Mutating a nanobody against a plasmid pRiA4b ORF-3 family protein

The starting design is a 112-residue nanobody that sits against a bacterial protein of the plasmid pRiA4b ORF-3 family, using all three CDR loops and part of its framework. Every structure and change in binding described here is computed, and none is measured.

Target, possibly one domain of the protein: MSLRDVEPEVWRRIVVRSEMPLRKLSLALERAMGWEGYHLHLFDVAGVLFGEPDEDADYMIHENAAAVKHLLPRVGASLRWDYDFGDGWEHDVVVEAIESAVDGKRYPVCLDGARACPPEDCGGTSGYERLLAALADPNDPEHERLVEWAPDGFDPQVFDLVAANRRLRAR

Starting nanobody: EVQLVESGGGLVQAGGSLRLSCVASGITFSTTFLAWYRQPPGNERDWVATIFDGDPFYADSVKGRFTVSRDNAKNTLYLQMNSLEPEDTATYYCWDYDADIWGQGTLVTVSS

This is the structural model for those sequences.
Amino acid sequence: MSLRDVEPEVWRRIVVRSEMPLRKLSLALERAMGWEGYHLHLFDVAGVLFGEPDEDADYMIHENAAAVKHLLPRVGASLRWDYDFGDGWEHDVVVEAIESAVDGKRYPVCLDGARACPPEDCGGTSGYERLLAALADPNDPEHERLVEWAPDGFDPQVFDLVAANRRLRAR
Amino acid sequence: EVQLVESGGGLVQAGGSLRLSCVASGITFSTTFLAWYRQPPGNERDWVATIFDGDPFYADSVKGRFTVSRDNAKNTLYLQMNSLEPEDTATYYCWDYDADIWGQGTLVTVSS
Repeated sequence: MSLRDVEPEVWRRIVVRSEMPLRKLSLALERAMGWEGYHLHLFDVAGVLFGEPDEDADYMIHENAAAVKHLLPRVGASLRWDYDFGDGWEHDVVVEAIESAVDGKRYPVCLDGARACPPEDCGGTSGYERLLAALADPNDPEHERLVEWAPDGFDPQVFDLVAANRRLRAR
Repeated sequence: EVQLVESGGGLVQAGGSLRLSCVASGITFSTTFLAWYRQPPGNERDWVATIFDGDPFYADSVKGRFTVSRDNAKNTLYLQMNSLEPEDTATYYCWDYDADIWGQGTLVTVSS
């Protein structure tokens, strides 16, 4: 999974069961990435939308009707996963491999990744670019304010694999 | 040989109707995820309609005018197109998502 339109690239490599319900996939993606889950999401497969439709959204397939295997059935299959319709975070999810589950191993699991998740409500990709620029330059007029605003210990360069897997195991 | 073959396209006046067919050979259609797309001249391929797990879904631009259906006994996917508009002019493709197989397309031209 890779966060779209962010440089340097923010990404995660996770393993999920093919039978995992789509609602649980969304939760796994949030937790692997580091999103706090306060916002809505959807899946987009070449224009076909999956998510939690309200009663009037008959163009969207309810995510409870689907599992990972239905949307990601083969190596190279891909989808877009959107988080927070206000900030507009788009993620590219691509199948790298399909293998038999290992007996006794727990899934989902994060194997690798790069860089921190953008802070919630930072204003999308444009807001995040501004945040990174201000944090990198002590002479930026916004430097002190944005250092204080950013989450405690936020380091955009750091990916914490142990923390990601702890979030995936919660619940 | 595995292939999807669309048929039923042609020239029709605005307000008219056409029924497209897509027949699978060498493979049985997916039970889960089948779709129709269209590519207007000089444009990208756009989603039109899907059958997912037996239920139909439609793009807003065709809702109420188009009906997607399937006949498992004939291994055929259908698109009934009513109240056709010039904007519906495109090459129409069927897609078996699970097999990742596209048909070659059938041209629909809607004249004013």

Residues are numbered sequentially along each chain, with no antibody scheme. The nanobody's F33 rests on the target's strand residues V45, V48 and F50, while its F52 lies against the target's F50, I61, A65, A66 and H70. From the framework, Y37 hydrogen-bonds to the backbone of target A46, and K63 pairs with target D58. CDR3 meets the target around L71, P73 and R74. Each mutant is built from the current lead, the best design so far, and compared with it.

1. What does Y97Q do in CDR3? It makes a much poorer predicted binder, and the starting design stays in front. The tyrosine lies against the target's V45, L71 and P73 and hydrogen-bonds to the L71 backbone. Flexible glutamine may offer nothing in exchange for that fit, but the mutant has no reliable modelled position to check.

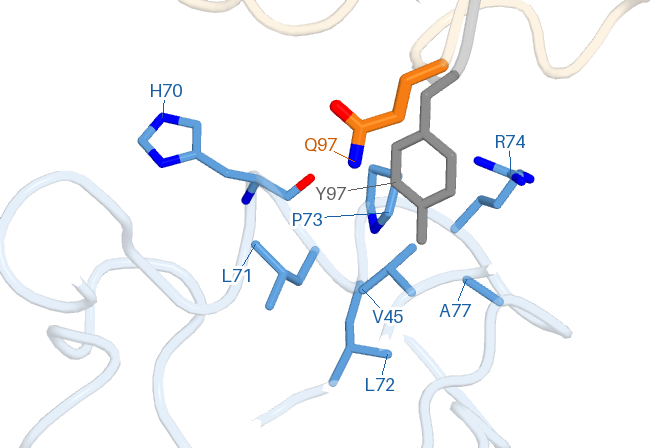
Y97Q overlaid on the starting pose near target V45, L71 and P73, with the old side chain gray, the new one orange and target residues blue. Dashes in these pictures mark polar contacts in a single prediction; a bond that most other predictions lack is treated as absent in the text.

2. How does F33H fare in CDR1? This mutant is a far poorer predicted binder and is dropped. Phenylalanine covers the target's V45, V48 and F50, whereas the histidine version finds no convincing pose. A smaller, polar ring probably suits this greasy patch badly.

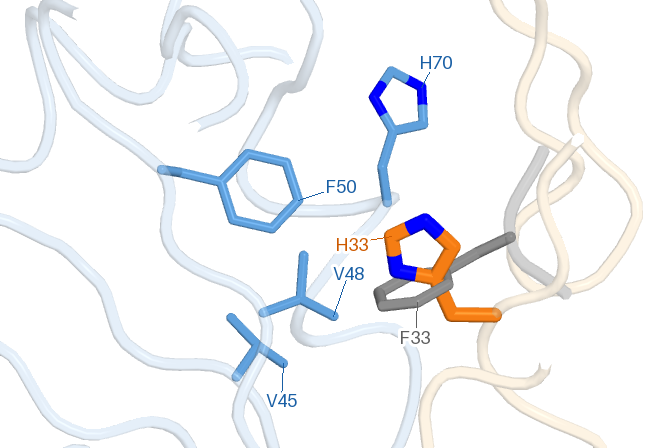
F33H beside target V45, V48 and F50.

3. What happens with F52M in CDR2? The result is a much poorer predicted binder, so F52 stays. Its ring bridges the target's F50 and I61 and the helical A65 and H70. With methionine, the nanobody's placement is uncertain. Both side chains are hydrophobic, which suggests that a flat, rigid shape matters too.

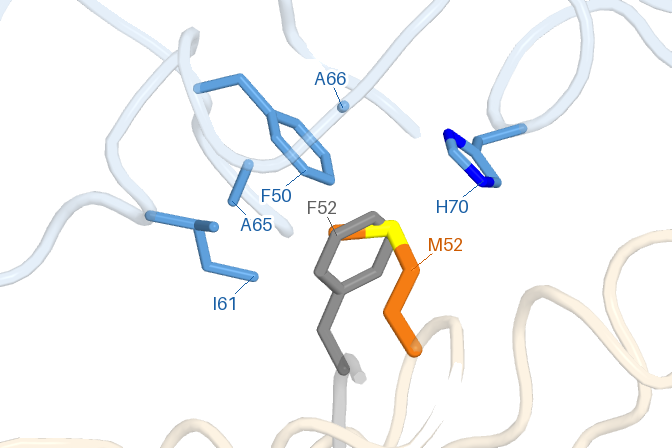
F52M among target F50, I61, A65, A66 and H70.

4. What about F57P with Y58H, both in CDR2? Together they give a poorer predicted binder, and neither is kept. The nanobody's F57 leans on target M60 and I61, while its Y58 only grazes target Y59. Proline removes a ring and constrains the backbone, a plausible cost, but there is no dependable pose and the two effects cannot be separated.

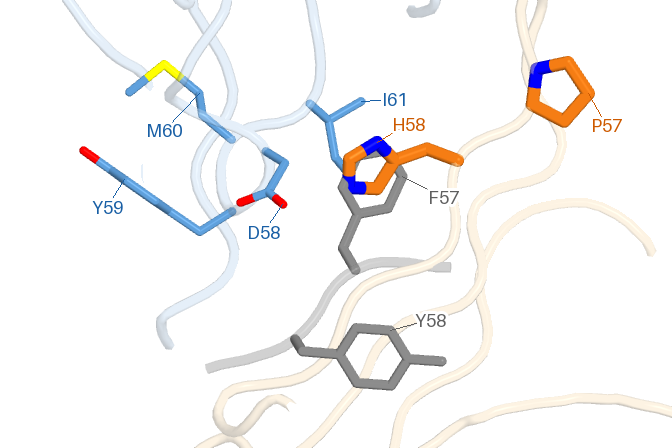
F57P and Y58H overlaid on the starting pose by target D58, Y59, M60 and I61.

5. How do Y97N and D98L work together in CDR3? The pair makes a better predicted binder and becomes the current lead. N97 gives up tyrosine's contacts with target V45 and L71, hydrogen-bonds to the backbone of H70 instead, and keeps its own backbone bond to R74. L98 settles against target P73, which the aspartate only brushed. A short polar residue beside a nonpolar one may suit this mix of exposed backbone and proline ring, though neither mutation can claim the gain alone.

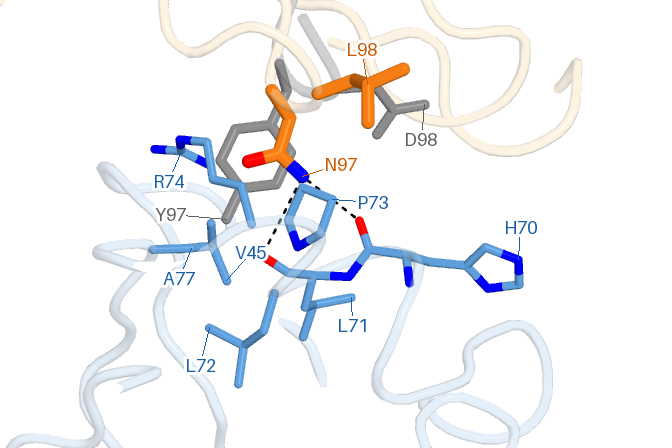
Y97N and D98L near target H70, L71, P73 and R74.

6. What comes of Y58E in CDR2 plus L98R in CDR3? A much poorer predicted binder comes out, and both are discarded. E58 loses tyrosine's faint touch on target Y59 and makes no lasting contact. R98 still meets target P73 and adds a backbone hydrogen bond to R74, but N97 slips off P73. Repulsion could be involved, since the mutations put a negative charge near target D58 and a positive one near target R74.

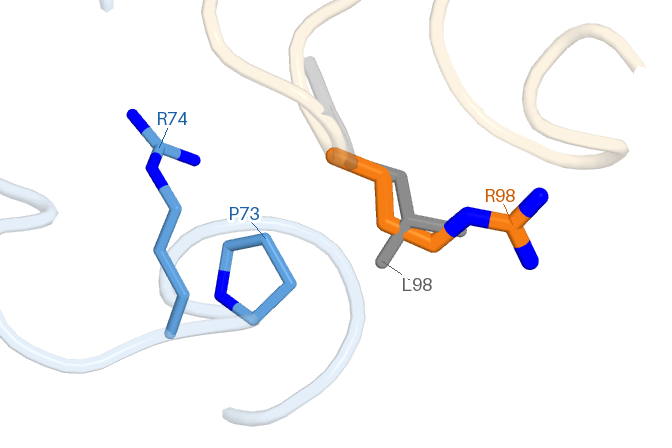
L98R beside target P73 and R74.

7. And Y58R by itself? This mutant is a better predicted binder and takes over as the current lead. Where tyrosine hardly reached the target, arginine forms a salt bridge with target D58, and the two backbones hydrogen-bond. The nanobody's F57 and K63 also gain contact with that acidic loop. Charge complementarity is a likely reason, and it would fit the previous result with glutamate.

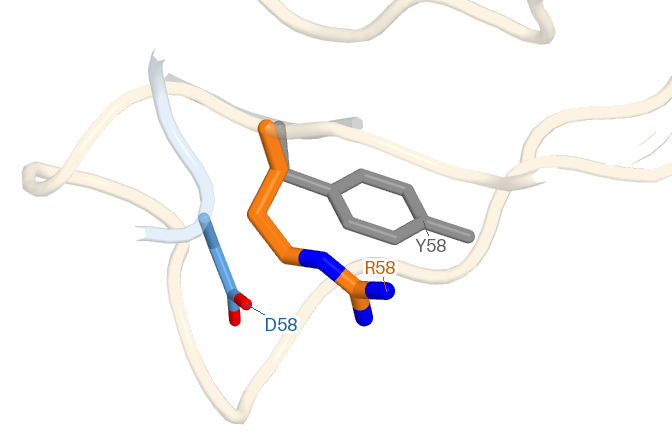
The nanobody's Y58R next to target D58.

8. What if CDR3 takes N97I and L98I? The double mutant is a far poorer predicted binder, leaving the current lead in place. I97 keeps the backbone bond to target R74 and adds contact with L71, while I98 meets P73 as leucine did. These contacts do not explain the drop, though two neighbors that branch close to the backbone might strain the loop.

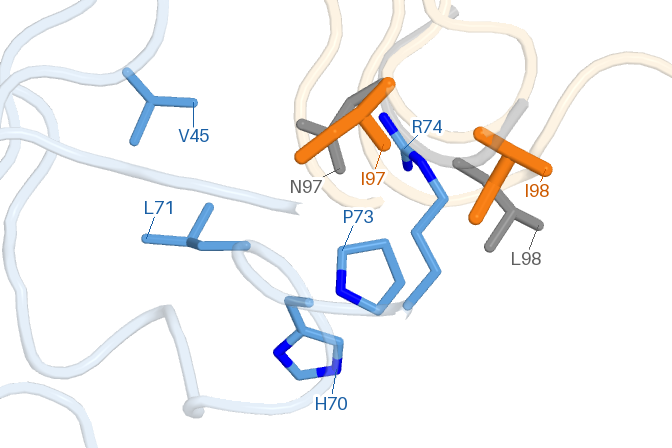
N97I and L98I near target L71, P73 and R74.

9. How does F57Y compare in CDR2? It is about as good a predicted binder, and the current lead keeps F57. Either ring lies against target D58, M60 and I61, so the added hydroxyl seems to be tolerated without contributing much.

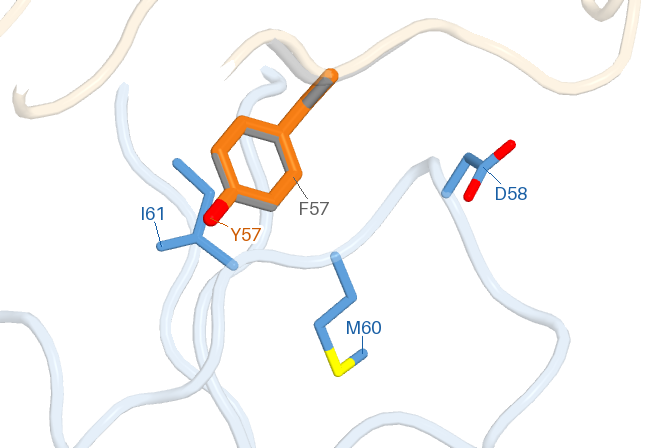
F57Y against target D58, M60 and I61.

10. What follows from F52I in CDR2 with W95L in CDR3? They yield a much poorer predicted binder and are set aside. I52 holds on to target F50 and H70 but loses I61, A65 and A66, and L95 scarcely reaches the target's A46, where tryptophan rested. The nanobody's D60 also ends up near the like-charged target D58. Shrinking two aromatics probably leaves gaps, though their separate costs are unknown.

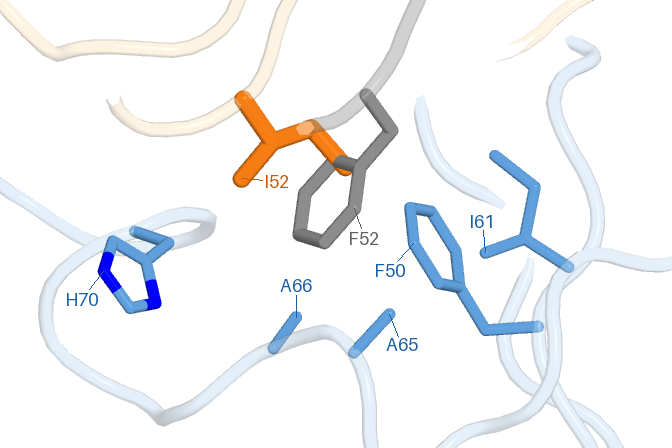
F52I among target F50, I61, A65, A66 and H70.

11. What does T50V change in CDR2? The mutant is a poorer predicted binder, so threonine remains. Valine swaps a hydroxyl for a methyl and presses on target V48, which threonine only skimmed. However, the nanobody's F57 leaves target D58 and M60, and its R58 loses the backbone bond to target D58. The local gain appears to cost CDR2 some of its hold on that loop.

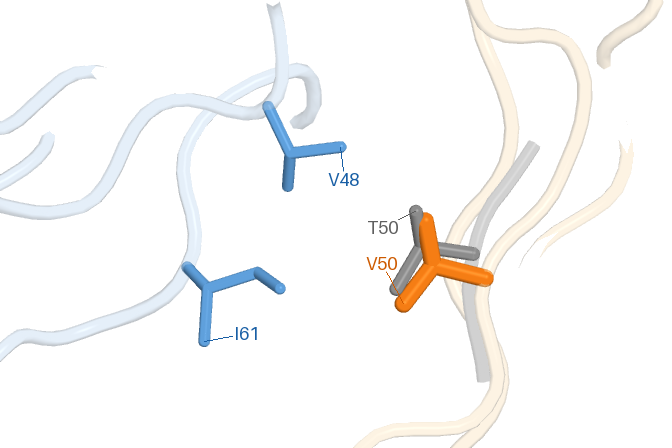
T50V near target V48 and I61.

12. How does D100R play out in CDR3? It gives a far poorer predicted binder and goes no further. Aspartate forms a salt bridge with target R74, whereas arginine lies against R74 and A77 without one. The backbone bond to R74 also shifts from the nanobody's N97 to its A99. Bringing two positive charges together plausibly unsettles the loop.

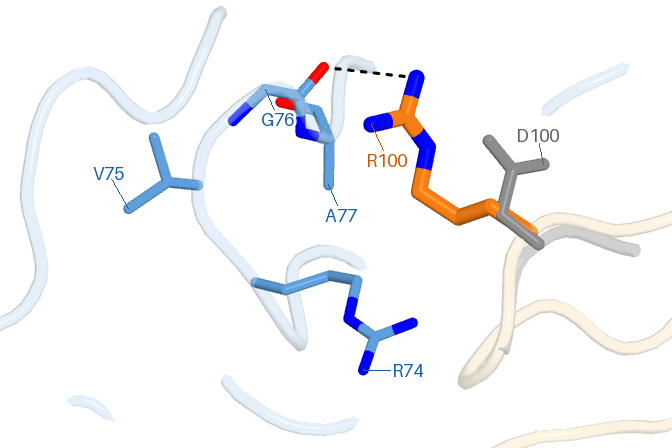
D100R beside target R74 and A77.

13. What about F33G in CDR1 with A59T in CDR2? This combination is a much poorer predicted binder, and it is not kept. Glycine leaves no side chain to cover target V45, V48 and F50, while the nanobody's A59 has only marginal contact with target Y59 to lose. No trustworthy pose emerges, but the histidine result makes the missing ring the likelier cause.

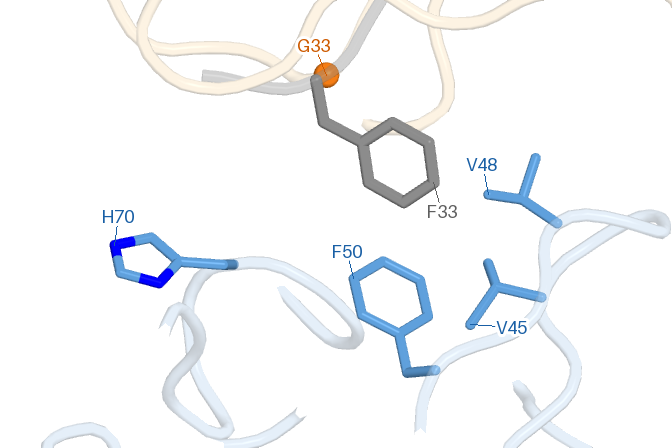
F33G overlaid on the current lead's pose by target V45, V48 and F50.

14. And F33G paired with N97S in CDR3? Again the mutant is a far poorer predicted binder, and the current lead stands. It cannot be placed with confidence, so the fate of N97's backbone bond to target R74 is unknown. Losing the F33 ring could account for the drop, leaving little to conclude about serine.

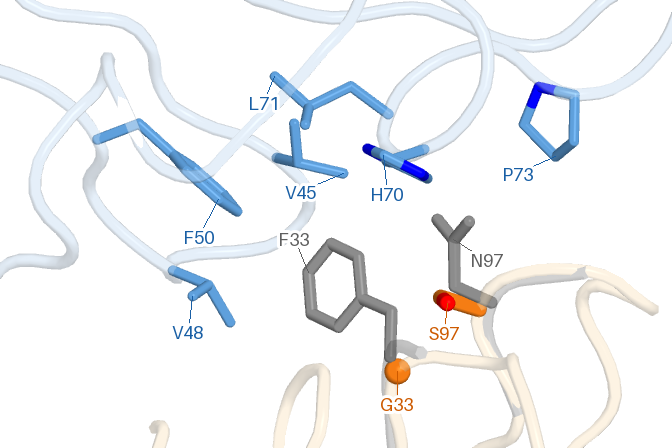
F33G and N97S overlaid on the current lead's pose near target V45, V48, F50 and P73.

15. What does N97L do alone? It produces a much poorer predicted binder, so asparagine stays. Leucine keeps the backbone bond to target R74 and reaches V45 and L71. Meanwhile, the nanobody's F33 loses target V45, and its T32 and F52 both lose target H70. Leucine may wedge into this patch in a way that displaces more useful contacts.

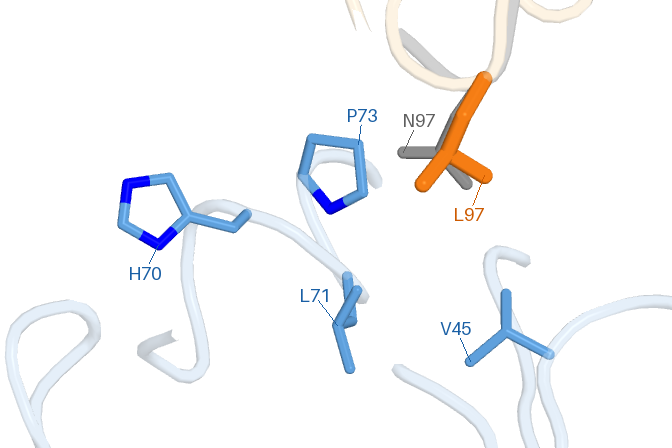
N97L near target V45, H70, L71 and P73.

16. How do T31P in CDR1 and D100N in CDR3 fare? They make a better predicted binder, which becomes the current lead. Neither threonine nor proline at 31 has steady contact with the target, and N100 still lies against target R74 but gives up the salt bridge. The contacts leave the gain unexplained. Proline might stiffen CDR1, but the credit cannot be divided.

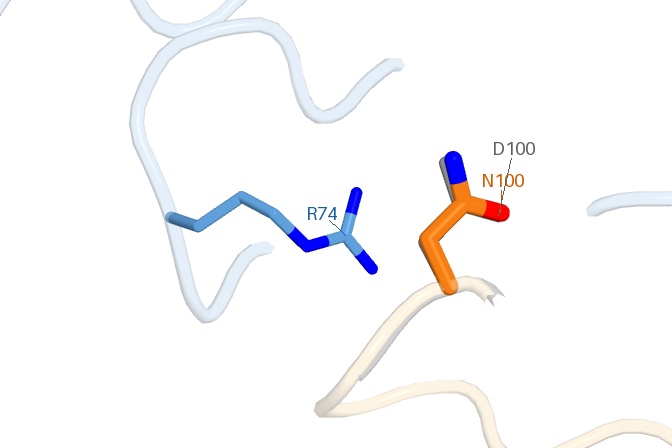
D100N beside target R74.

17. What happens when F52L in CDR2 joins L98D in CDR3? The outcome is a far poorer predicted binder, and both are left behind. L52 touches the target's A65, A66 and H70 but loses its F50 and I61, while the nanobody's F57 comes off target D58 and M60. D98 still meets target P73 and adds a backbone bond to R74. Leucine seems too small to span the site, although the aspartate may share the blame.

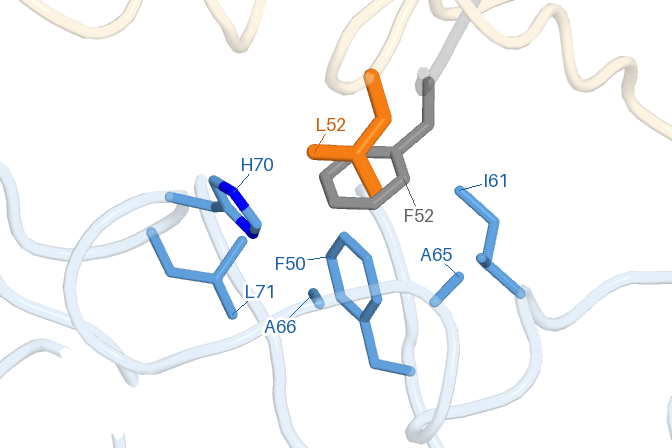
F52L among target F50, I61, A65, A66 and H70.

18. What does F52W do in CDR2? This mutant is a poorer predicted binder, so phenylalanine is retained. Tryptophan preserves the contacts with target F50, I61, A66 and H70, reaches L71 and hydrogen-bonds to the backbone of A65. Nothing there explains the decline, although the larger ring may be a strained fit.

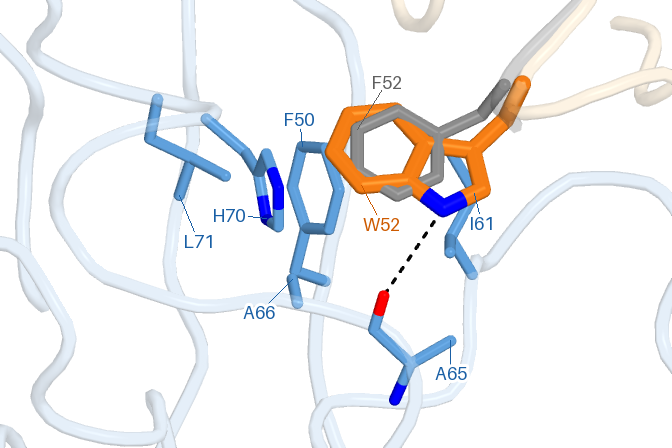
F52W among target F50, I61, A65, H70 and L71.

The best design overall carries T31P, Y58R, Y97N, D98L and D100N. It is a far better predicted binder than the start, with a confidently modelled interface.

Final nanobody: EVQLVESGGGLVQAGGSLRLSCVASGITFSPTFLAWYRQPPGNERDWVATIFDGDPFRADSVKGRFTVSRDNAKNTLYLQMNSLEPEDTATYYCWDNLANIWGQGTLVTVSS

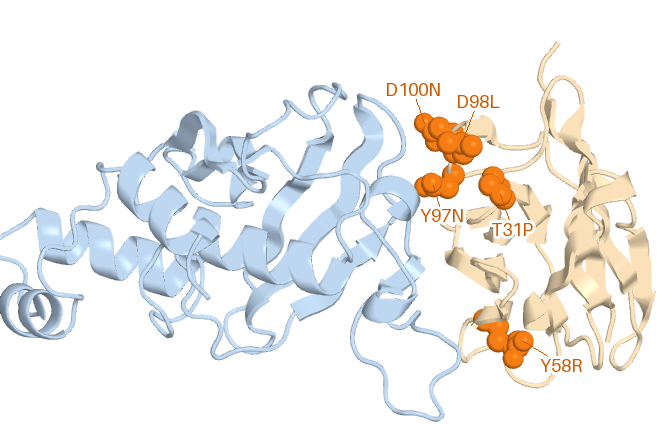
The final complex, with the target pale blue, the nanobody pale orange and the side chains that differ from the start as orange spheres.

Against this target, the predictions favor an aromatic center. The nanobody's F33 covers target V45, V48 and F50, and its F52 spans target F50, I61, A66 and H70. Every mutant that replaces either is a poorer predicted binder. Nanobody position 57 accepts phenylalanine or tyrosine against target M60 and I61. Framework Y37 and W47, never mutated here, join W95 in holding the target around A46 and V48.

At the edges, the predictions favor arginine at nanobody position 58, facing target D58, although the final model shows their backbone hydrogen bond without the salt bridge. In CDR3, they favor asparagine at 97 together with leucine at 98, which rests on target P73. Position 100 can be aspartate or neutral asparagine beside target R74, and the best design pairs the asparagine with proline at 31.

The predictions argue against like charges facing target D58 or R74, against glutamine or an aliphatic side chain at nanobody position 97, and against adding contacts for their own sake. V50, L97 and W52 each bring the nanobody new contact with the target, yet each makes it a poorer predicted binder.